The target was the chromophore lyase CpcS/CpeS from Nostocales.

Target sequence: MNIEEFFELSAGKWFAHRTYTDLISKTSEEGKSELIIKSLPIDHPGVIQVCQKYQFDPKQATCSAKLYWDDITKLNQKKTGSMIIVLIPSTESPLLGKFLHQIPESNVSLHLPGSYKIGEDEALTLYVRVGNTYLEERLWFASPNLRMRVSVAKNAGGVSYTSFTSEIRMSDVTTK

Starting minibinder sequence: DSRARREQYLEIGLKANKLASRKILKFVDEHPGADIRIRFRAYQRGNQIVFILTLSSDKETVTHVWIFPLKRERR

In silico complex, binder last:
């Protein structure tokens, strides 16, 4: 599976159940969200804007998606958001590359692009560094309708945070 | 049908995530200050979902396996 096929299979509506674990305080919390993943064409204005912010030529991108999420853990504390992700393959290998994401904050420190890898097991691994924190996220399909996600954060003291997410593809039984 | 399968996936995913979190906390406690590598896999084989958690440090590697049955859908 290449990165284009991975994001093609990712497209759709998902229900996500997460378990967060803070390894310093040794506490866990649970969360729920709805996630919508839509493919975007490379010439989409938002894709072009993301590429320009990172100083990448949009023609280098192989695929892009817009993610929408609605955190439904607590009904009185709903949090929604969206993000555009752009995938730029390495010239050395189609299984490696950079990923760019929409930067929502105008006064943020310089963001470097993330990296991605697709392994022999067909899992997508994302790598991001923010300051002194290293983030690694691994995504794979246990079946076409069950996507798994594991996130790990590391700092100078080692692993500080993990999360495990099960993402279940939703059928649209009600259309209006 | 798809609703029943979705509910099974939700229950299984929650159980697996909690089991994995517990094993990671134990491993971290047993390896203070170590650089820990975590690999978690899941796949569906017929009427089962298999979860495999591998935890590694410089000193040891531990693997945990959980298998959950799915109710088989008839035609």
């Amino acid at each position: 599976m290449n990165i284009e096929e991975f994001f093609e299979l990712s497209a759709g509506k998902w229900f996500a159940h997460r378990t967060y674990t803070d390894l310093i305080s040794k506490t866990s919390e649970e969360g729920k969200s709805e996630l919508i993943i839509k493919s975007l064409p490379i010439d989409h204005p938002g894709v072009i804007q993301v590429c320009q912010k990172y100083q990448f030529d949009p023609k280098q991108a192989t695929c892009s998606a817009k993610l929408y999420w609605d955190d439904i853990t607590k009904l009185n504390q709903k949090k929604t958001g969206s993000m555009i992700i752009v995938l730029i393959p390495s010239t050395e290998s189609p299984l490696l590359g950079k990923f760019l994401h929409q930067i929502p904050e105008s006064n943020v420190s310089l963001h470097l692009p993330g990296s991605y890898k697709i392994g022999e097991d067909e899992a997508l691994t994302l790598y991001v560094r923010v300051g002194n924190t290293y983030l690694e996220e691994r995504l794979w399909f246990a079946s076409p309708n069950l996507r798994m996600r594991v996130s790990v954060a590391k700092n100078a003291g080692g692993v500080s945070y993990t999360s495990f997410t099960s993402e279940i593809r939703m059928s649209d039984v009600t259309t209006k | 049908d798809s609703r029943a399968r979705r509910e099974q996936y939700l229950e299984i995913g929650l159980k697996a995530n909690k089991l994995a979190s517990r094993k990671i906390l134990k491993f971290v406690d047993e390896h203070p200050g170590a650089d820990i590598r975590i690999r978690f896999r899941a796949y569906q084989r017929g009427n089962q979902i298999v979860f495999i958690l591998t935890l590694s440090s410089d000193k040891e590697t531990v693997t945990h396996v959980w298998i959950f049955p799915l109710k088989r859908e008839r035609r």

Every structure and binding effect described here was predicted by computation, not measured.

## Variant 1: F40->L

The prediction for F40->L was that binding went down. In the binder's first strand, F40 had rested against the target's W140, V150 and F164. With leucine, no reliable bound arrangement emerged. Leucine is hydrophobic but smaller and has no flat ring, so it probably filled this aromatic patch less well. The starting sequence remained the working design.

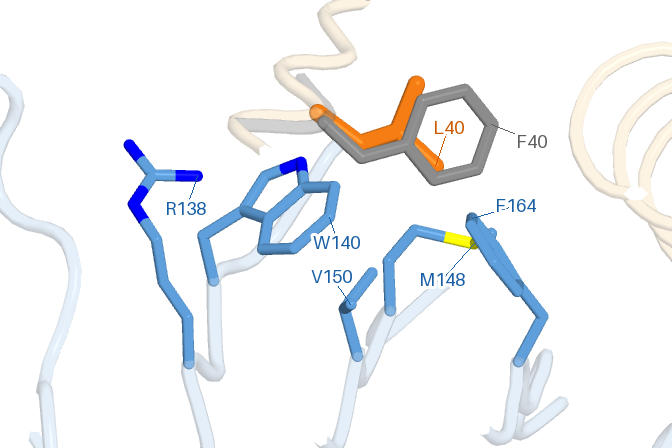
F40->L, with the old side chain in gray, the new one in orange, and target residues including W140, V150 and F164 in blue. Only one of the repeated predictions is pictured each time, with dashes for its possible hydrogen bonds; a bond that most other predictions lack is treated as absent in the text.

## Variant 2: L25->W

In the L25->W variant, the predicted interaction with the target was weakened. L25, on the binder's first helix, had lain against the target's T21 and K26, whereas the tryptophan variant could not be placed with any certainty. A large, rigid indole may have been too much for a space that accommodated leucine. L25 was retained.

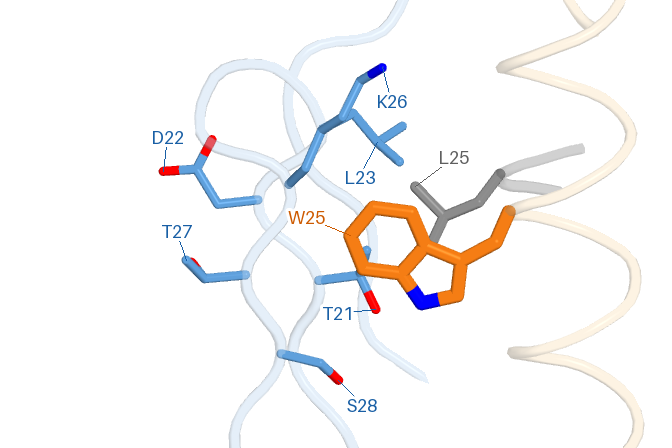
L25->W beside target residues T21, L23, K26 and S28.

## Variant 3: Y9->H/F51->D

With Y9->H/F51->D applied, modelled binding was reduced. Y9 in the first helix had hydrogen-bonded to the target's S143 and touched its N145, L146 and I168, while F51 in the second strand had met target M148. The variant's position on the target was uncertain. Histidine has less reach than tyrosine, and aspartate puts a charge where a nonpolar contact was, so either could have been responsible. Neither was kept.

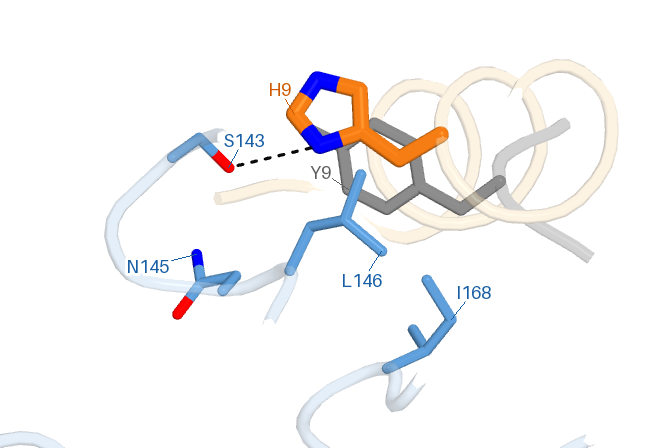
Y9->H among target residues S143, N145, L146 and I168.

## Variant 4: A42->T

For A42->T, the computed verdict was a drop in binding. A42, in the first strand, had sat against the target's W140 and formed a backbone hydrogen bond to it. No dependable complex was obtained with threonine. A backbone held so near the target may leave little room for a branched side chain, and the working design kept alanine.

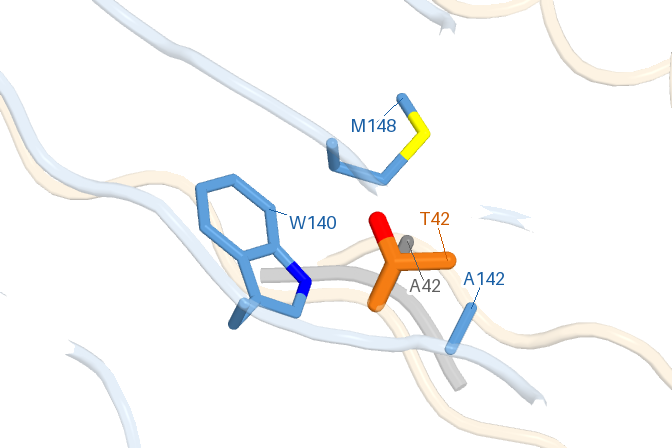
A42->T near target residues W140, A142 and M148.

## Variant 5: A42->V/V50->R

In the A42->V/V50->R variant, the interaction was predicted to weaken. Binder A42 had adjoined target W140, while V50 in the second strand had made no consistent target contact. The new contacts could not be established. Valine branches as threonine does, consistent with crowding at position 42, but arginine might also have disturbed the binder's own fold. Both mutations were dropped.

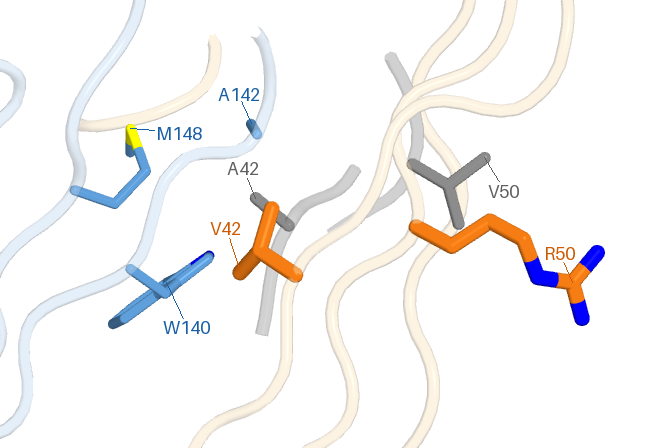
A42->V/V50->R, shown with target residues W140, A142 and M148.

## Variant 6: N17->F

With N17->F in place, binding was expected to be lower. N17 in the first helix had touched the target's F164 and hydrogen-bonded to its backbone. Phenylalanine yielded no well-defined complex. Its ring cannot make that bond, and the lost polar pairing plausibly outweighed any benefit of having an aromatic neighbour. Asparagine stayed.

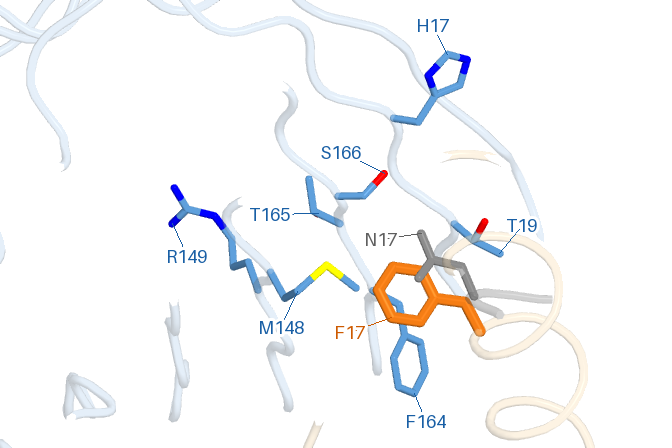
Binder mutation N17->F with target residues including H17, F164, T165 and S166.

## Variant 7: S21->F

The call for S21->F was a fall in predicted binding. The binder's S21, a helical turn beyond N17, had formed a hydrogen bond with the target's T21. Where the variant would sit was left unresolved. Replacing a very small side chain with a ring may have held the helix away from the target's sheet, and the mutation was set aside.

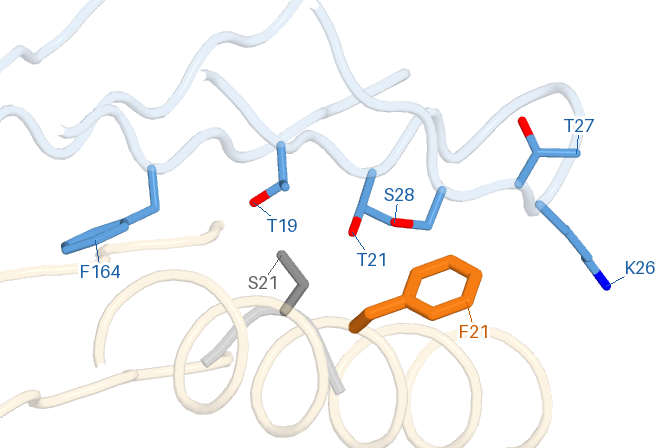
S21->F near target residues T19, T21, S28 and F164.

## Variant 8: Q44->T

The Q44->T variant had a weaker modelled interaction. Q44 in the first strand had paired backbone to backbone with the target's A142, and had both touched and hydrogen-bonded to target S143. No trustworthy placement was found for the variant. Threonine is shorter and branches next to the backbone, so it may have fitted against S143 less easily. The working design was still the starting sequence.

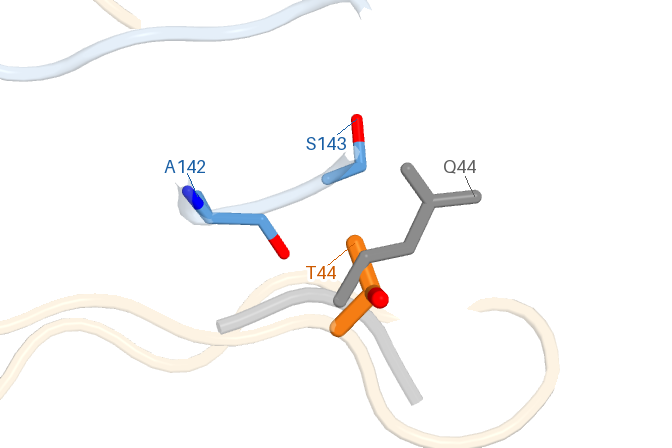
Q44->T laid onto the earlier design's pose, with target residues A142 and S143.

## Variant 9: L14->A

With L14->A applied, predicted binding was greatly enhanced. Position 14 in the first helix contacted the target's H17 both before and after, so its own contacts did not explain the gain. A reasonable inference is that leucine had been too bulky, and that a methyl group let the helix settle more comfortably against the sheet. Alanine also favors helical structure. This variant became the working design.

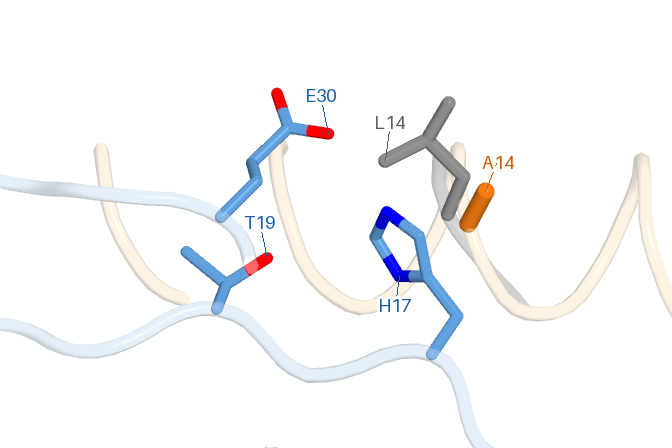
L14->A facing target residues H17, T19 and E30.

## Variant 10: D1->M

For D1->M, the computation had binding going up. Aspartate, in the loop at the binder's N-terminus, had found no lasting partner, whereas methionine lay against the target's N145. The longer, uncharged side chain probably helped by extending the interface at its edge, although removing the negative charge could also have mattered. M1 joined A14 in the working design.

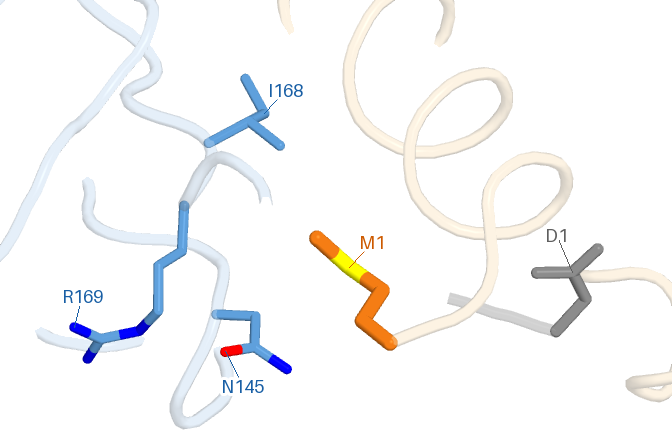
D1->M with the old binder laid onto the new pose, beside target residues N145, I168 and R169.

## Variant 11: K18->R

In the K18->R variant, the predicted interaction was essentially preserved. Lysine and arginine at this first-helix position each leaned on the target's E30 and formed a salt bridge with it, suggesting that either positive group served. Elsewhere, a hydrogen bond from binder S21 to target S28 disappeared without evident cost. The working design kept K18.

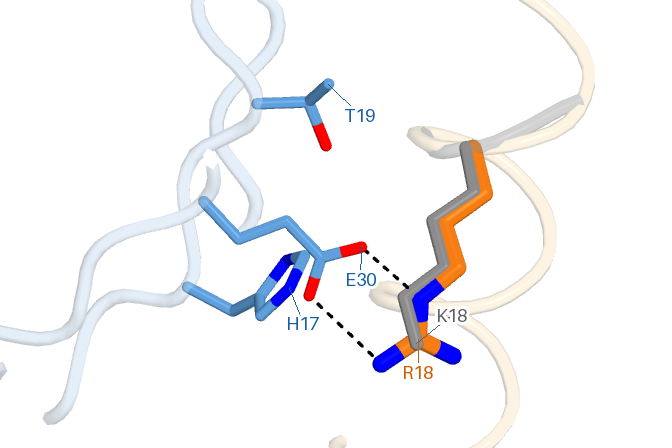
K18->R alongside target residues H17, T19 and E30.

## Variant 12: L25->F

With L25->F applied, computed binding was sharply reduced. Phenylalanine met the same target residues as leucine, T21 and K26, but the binder's nearby S21 lost its hydrogen bonds to target T21 and S28. Those losses may have been a symptom of a ring displacing the helix more than a cause in themselves. Together with the tryptophan result, this suggested that position 25 tolerated aromatic bulk poorly. Leucine remained.

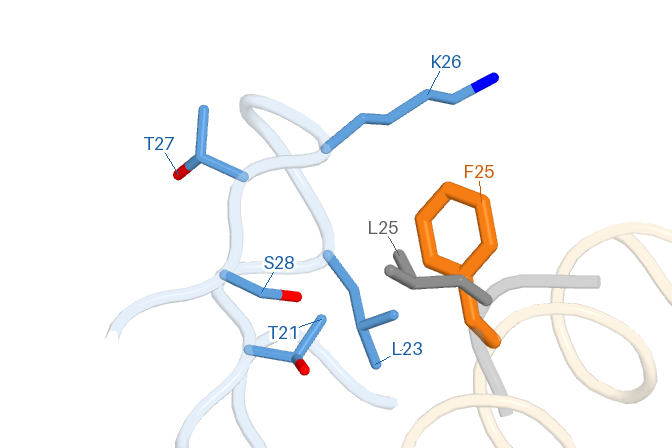
L25->F with target residues T21, L23, K26 and S28.

## Variant 13: L10->R/I24->V

The prediction for L10->R/I24->V was that binding rose. Both first-helix positions kept their target partners: F15 and I168 for residue 10, and L23 and F164 for residue 24. Arginine gained no salt bridge with the target, so its hydrocarbon stem presumably stood in for leucine, while valine may have eased a close fit. Neither mutation could be credited alone. The binder's S21 again lost its hydrogen bonds to target T21 and S28, which therefore appeared dispensable. Both mutations were carried forward.

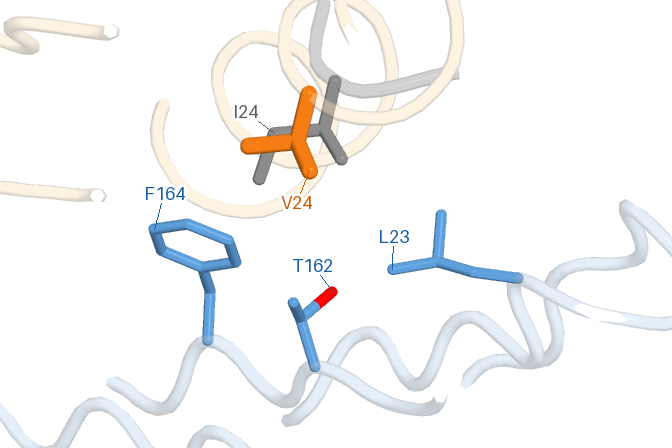
I24->V next to target residues L23, T162 and F164.

## Variant 14: M1->V/V24->F

In the M1->V/V24->F variant, the modelled interaction was severely weakened. M1 had by now been touching target N145 and R169, and valine reached only N145. F24 kept target L23 and F164 and added V159 and T162.

Elsewhere, binder S21 regained its bond to target T21 and touched F164, but binder N17 lost hydrogen bonds to target H17 and S166, and binder L53 parted from F164. The ring may have gained local contacts by shifting the helix off more valuable ones, though its effect could not be separated from that of V1. Neither mutation was adopted.

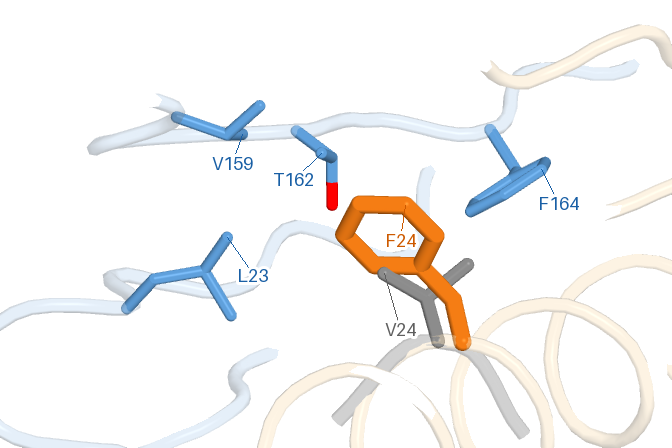
V24->F among target residues L23, V159, T162 and F164.

## Variant 15: Q44->M

With Q44->M in place, predicted binding stayed at about the same level. In the working design, Q44 touched target S143 but no longer hydrogen-bonded to it. Methionine preserved that contact, although the backbone bond to target A142 was no longer seen. Set beside the earlier threonine result, this hinted that a long, flexible side chain mattered more than polarity. Q44 was retained.

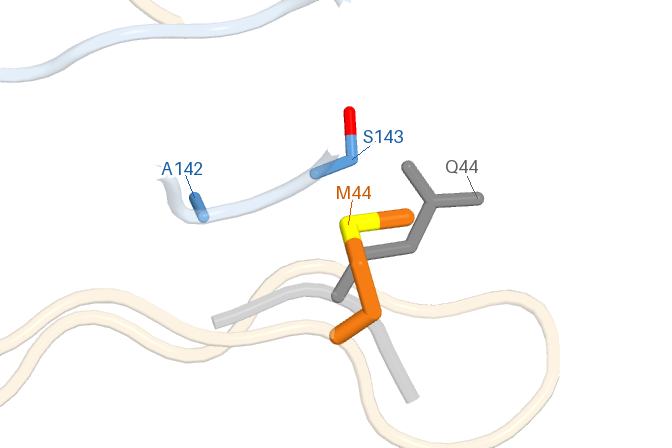
Q44->M beside target residues A142 and S143.

## Variant 16: K18->R/R41->E

For K18->R/R41->E, computed binding was roughly flat. R18 again reproduced lysine's contact and salt bridge with target E30. Position 41 in the first strand only grazed target W140, whether it held arginine or glutamate. Its slight involvement probably explained why even a charge reversal made so little difference. The working design was unchanged.

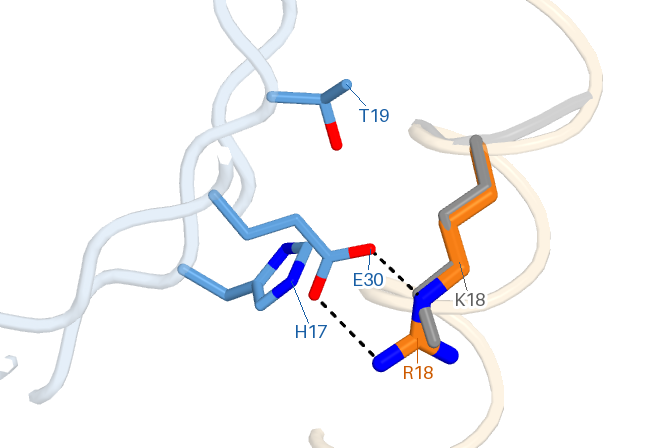
K18->R with target residues H17, T19 and E30.

## Variant 17: N17->L

In the N17->L variant, the interaction was predicted to be weaker. Binder N17 had been hydrogen-bonding to the backbones of target H17 and F164 and to the side chains of target H17 and S166. Leucine lay against the target's H17, F164 and T165 but made none of those bonds, and a new backbone bond from binder M1 to target S171 did not compensate. Since leucine is close to asparagine in size, lost polarity was the likely cause, as with phenylalanine. N17 stayed.

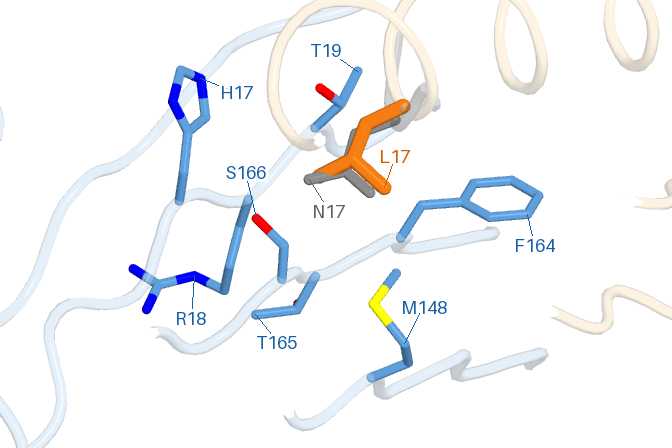
Binder mutation N17->L amid target residues including H17, F164, T165 and S166.

## Variant 18: S21->G

With S21->G applied, binding was expected to remain much the same. Serine had rested on target T19, while glycine only brushed target T21 and F164. Binder K18 gained a backbone hydrogen bond to target T19 and lost its salt bridge with E30, changes that may have offset each other. Given the phenylalanine result, smallness seemed to matter more at position 21 than the hydroxyl. Serine was kept.

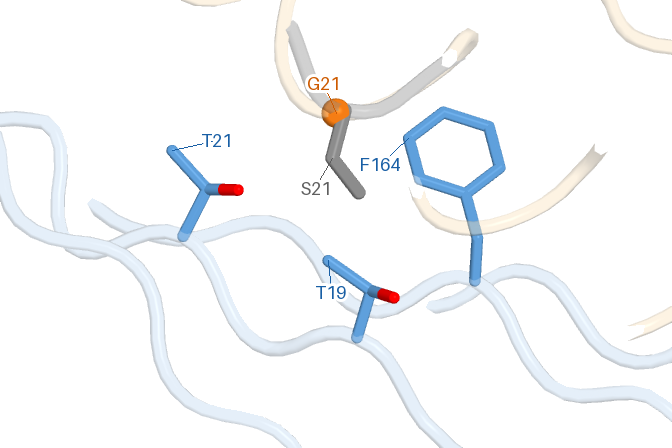
S21->G near target residues T19, T21 and F164.

## The resulting design and the target's preferences

The best design overall was variant 13, which carried D1->M/L10->R/L14->A/I24->V and was predicted to bind far better than the start, with a well-defined modelled interface.

Final sequence: MSRARREQYREIGAKANKLASRKVLKFVDEHPGADIRIRFRAYQRGNQIVFILTLSSDKETVTHVWIFPLKRERR

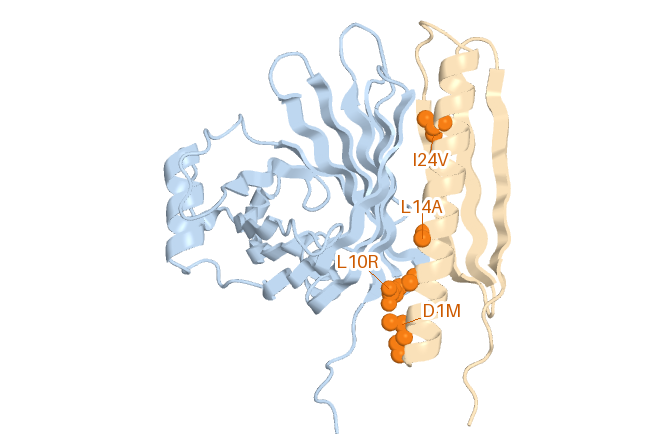
The whole final complex, with the target in pale blue, the binder in pale orange and the side chains that differ from the start as orange spheres.

The predictions favored a binder that laid a helix and a strand closely against the target's sheet. The target's F164 was central, contacted by binder N17, A20, V24, F40 and L53. Along the binder's strand, F40 and A42 met target W140, and Q44 met A142 and S143. Binder R6, Y9 and R10 gathered around target I168, while binder K18, D29, D35 and R39 formed salt bridges with target E30, K26, K154 and D121, respectively.

On the helix, the favored side chains were alanine at 14, the largest single gain, a hydrogen-bonding asparagine at 17, a small residue at 21, and modest aliphatic residues at 24 and 25. Either lysine or arginine served at 18, arginine was accommodated at 10, and methionine was preferred to aspartate at the N-terminus. On the strand, the predictions favored an aromatic ring at 40, alanine at 42 and a long, flexible side chain at 44.

They argued against aromatic bulk at 21 and 25, nonpolar replacements at 17, and branching next to the backbone at 42 and 44. A ring at 24, valine at 1 and the replacement of Y9 or F51 were also suspect, though each was seen only alongside another mutation. On the whole, a close fit that preserved the hydrogen bonds of N17 served predicted binding better than larger side chains did.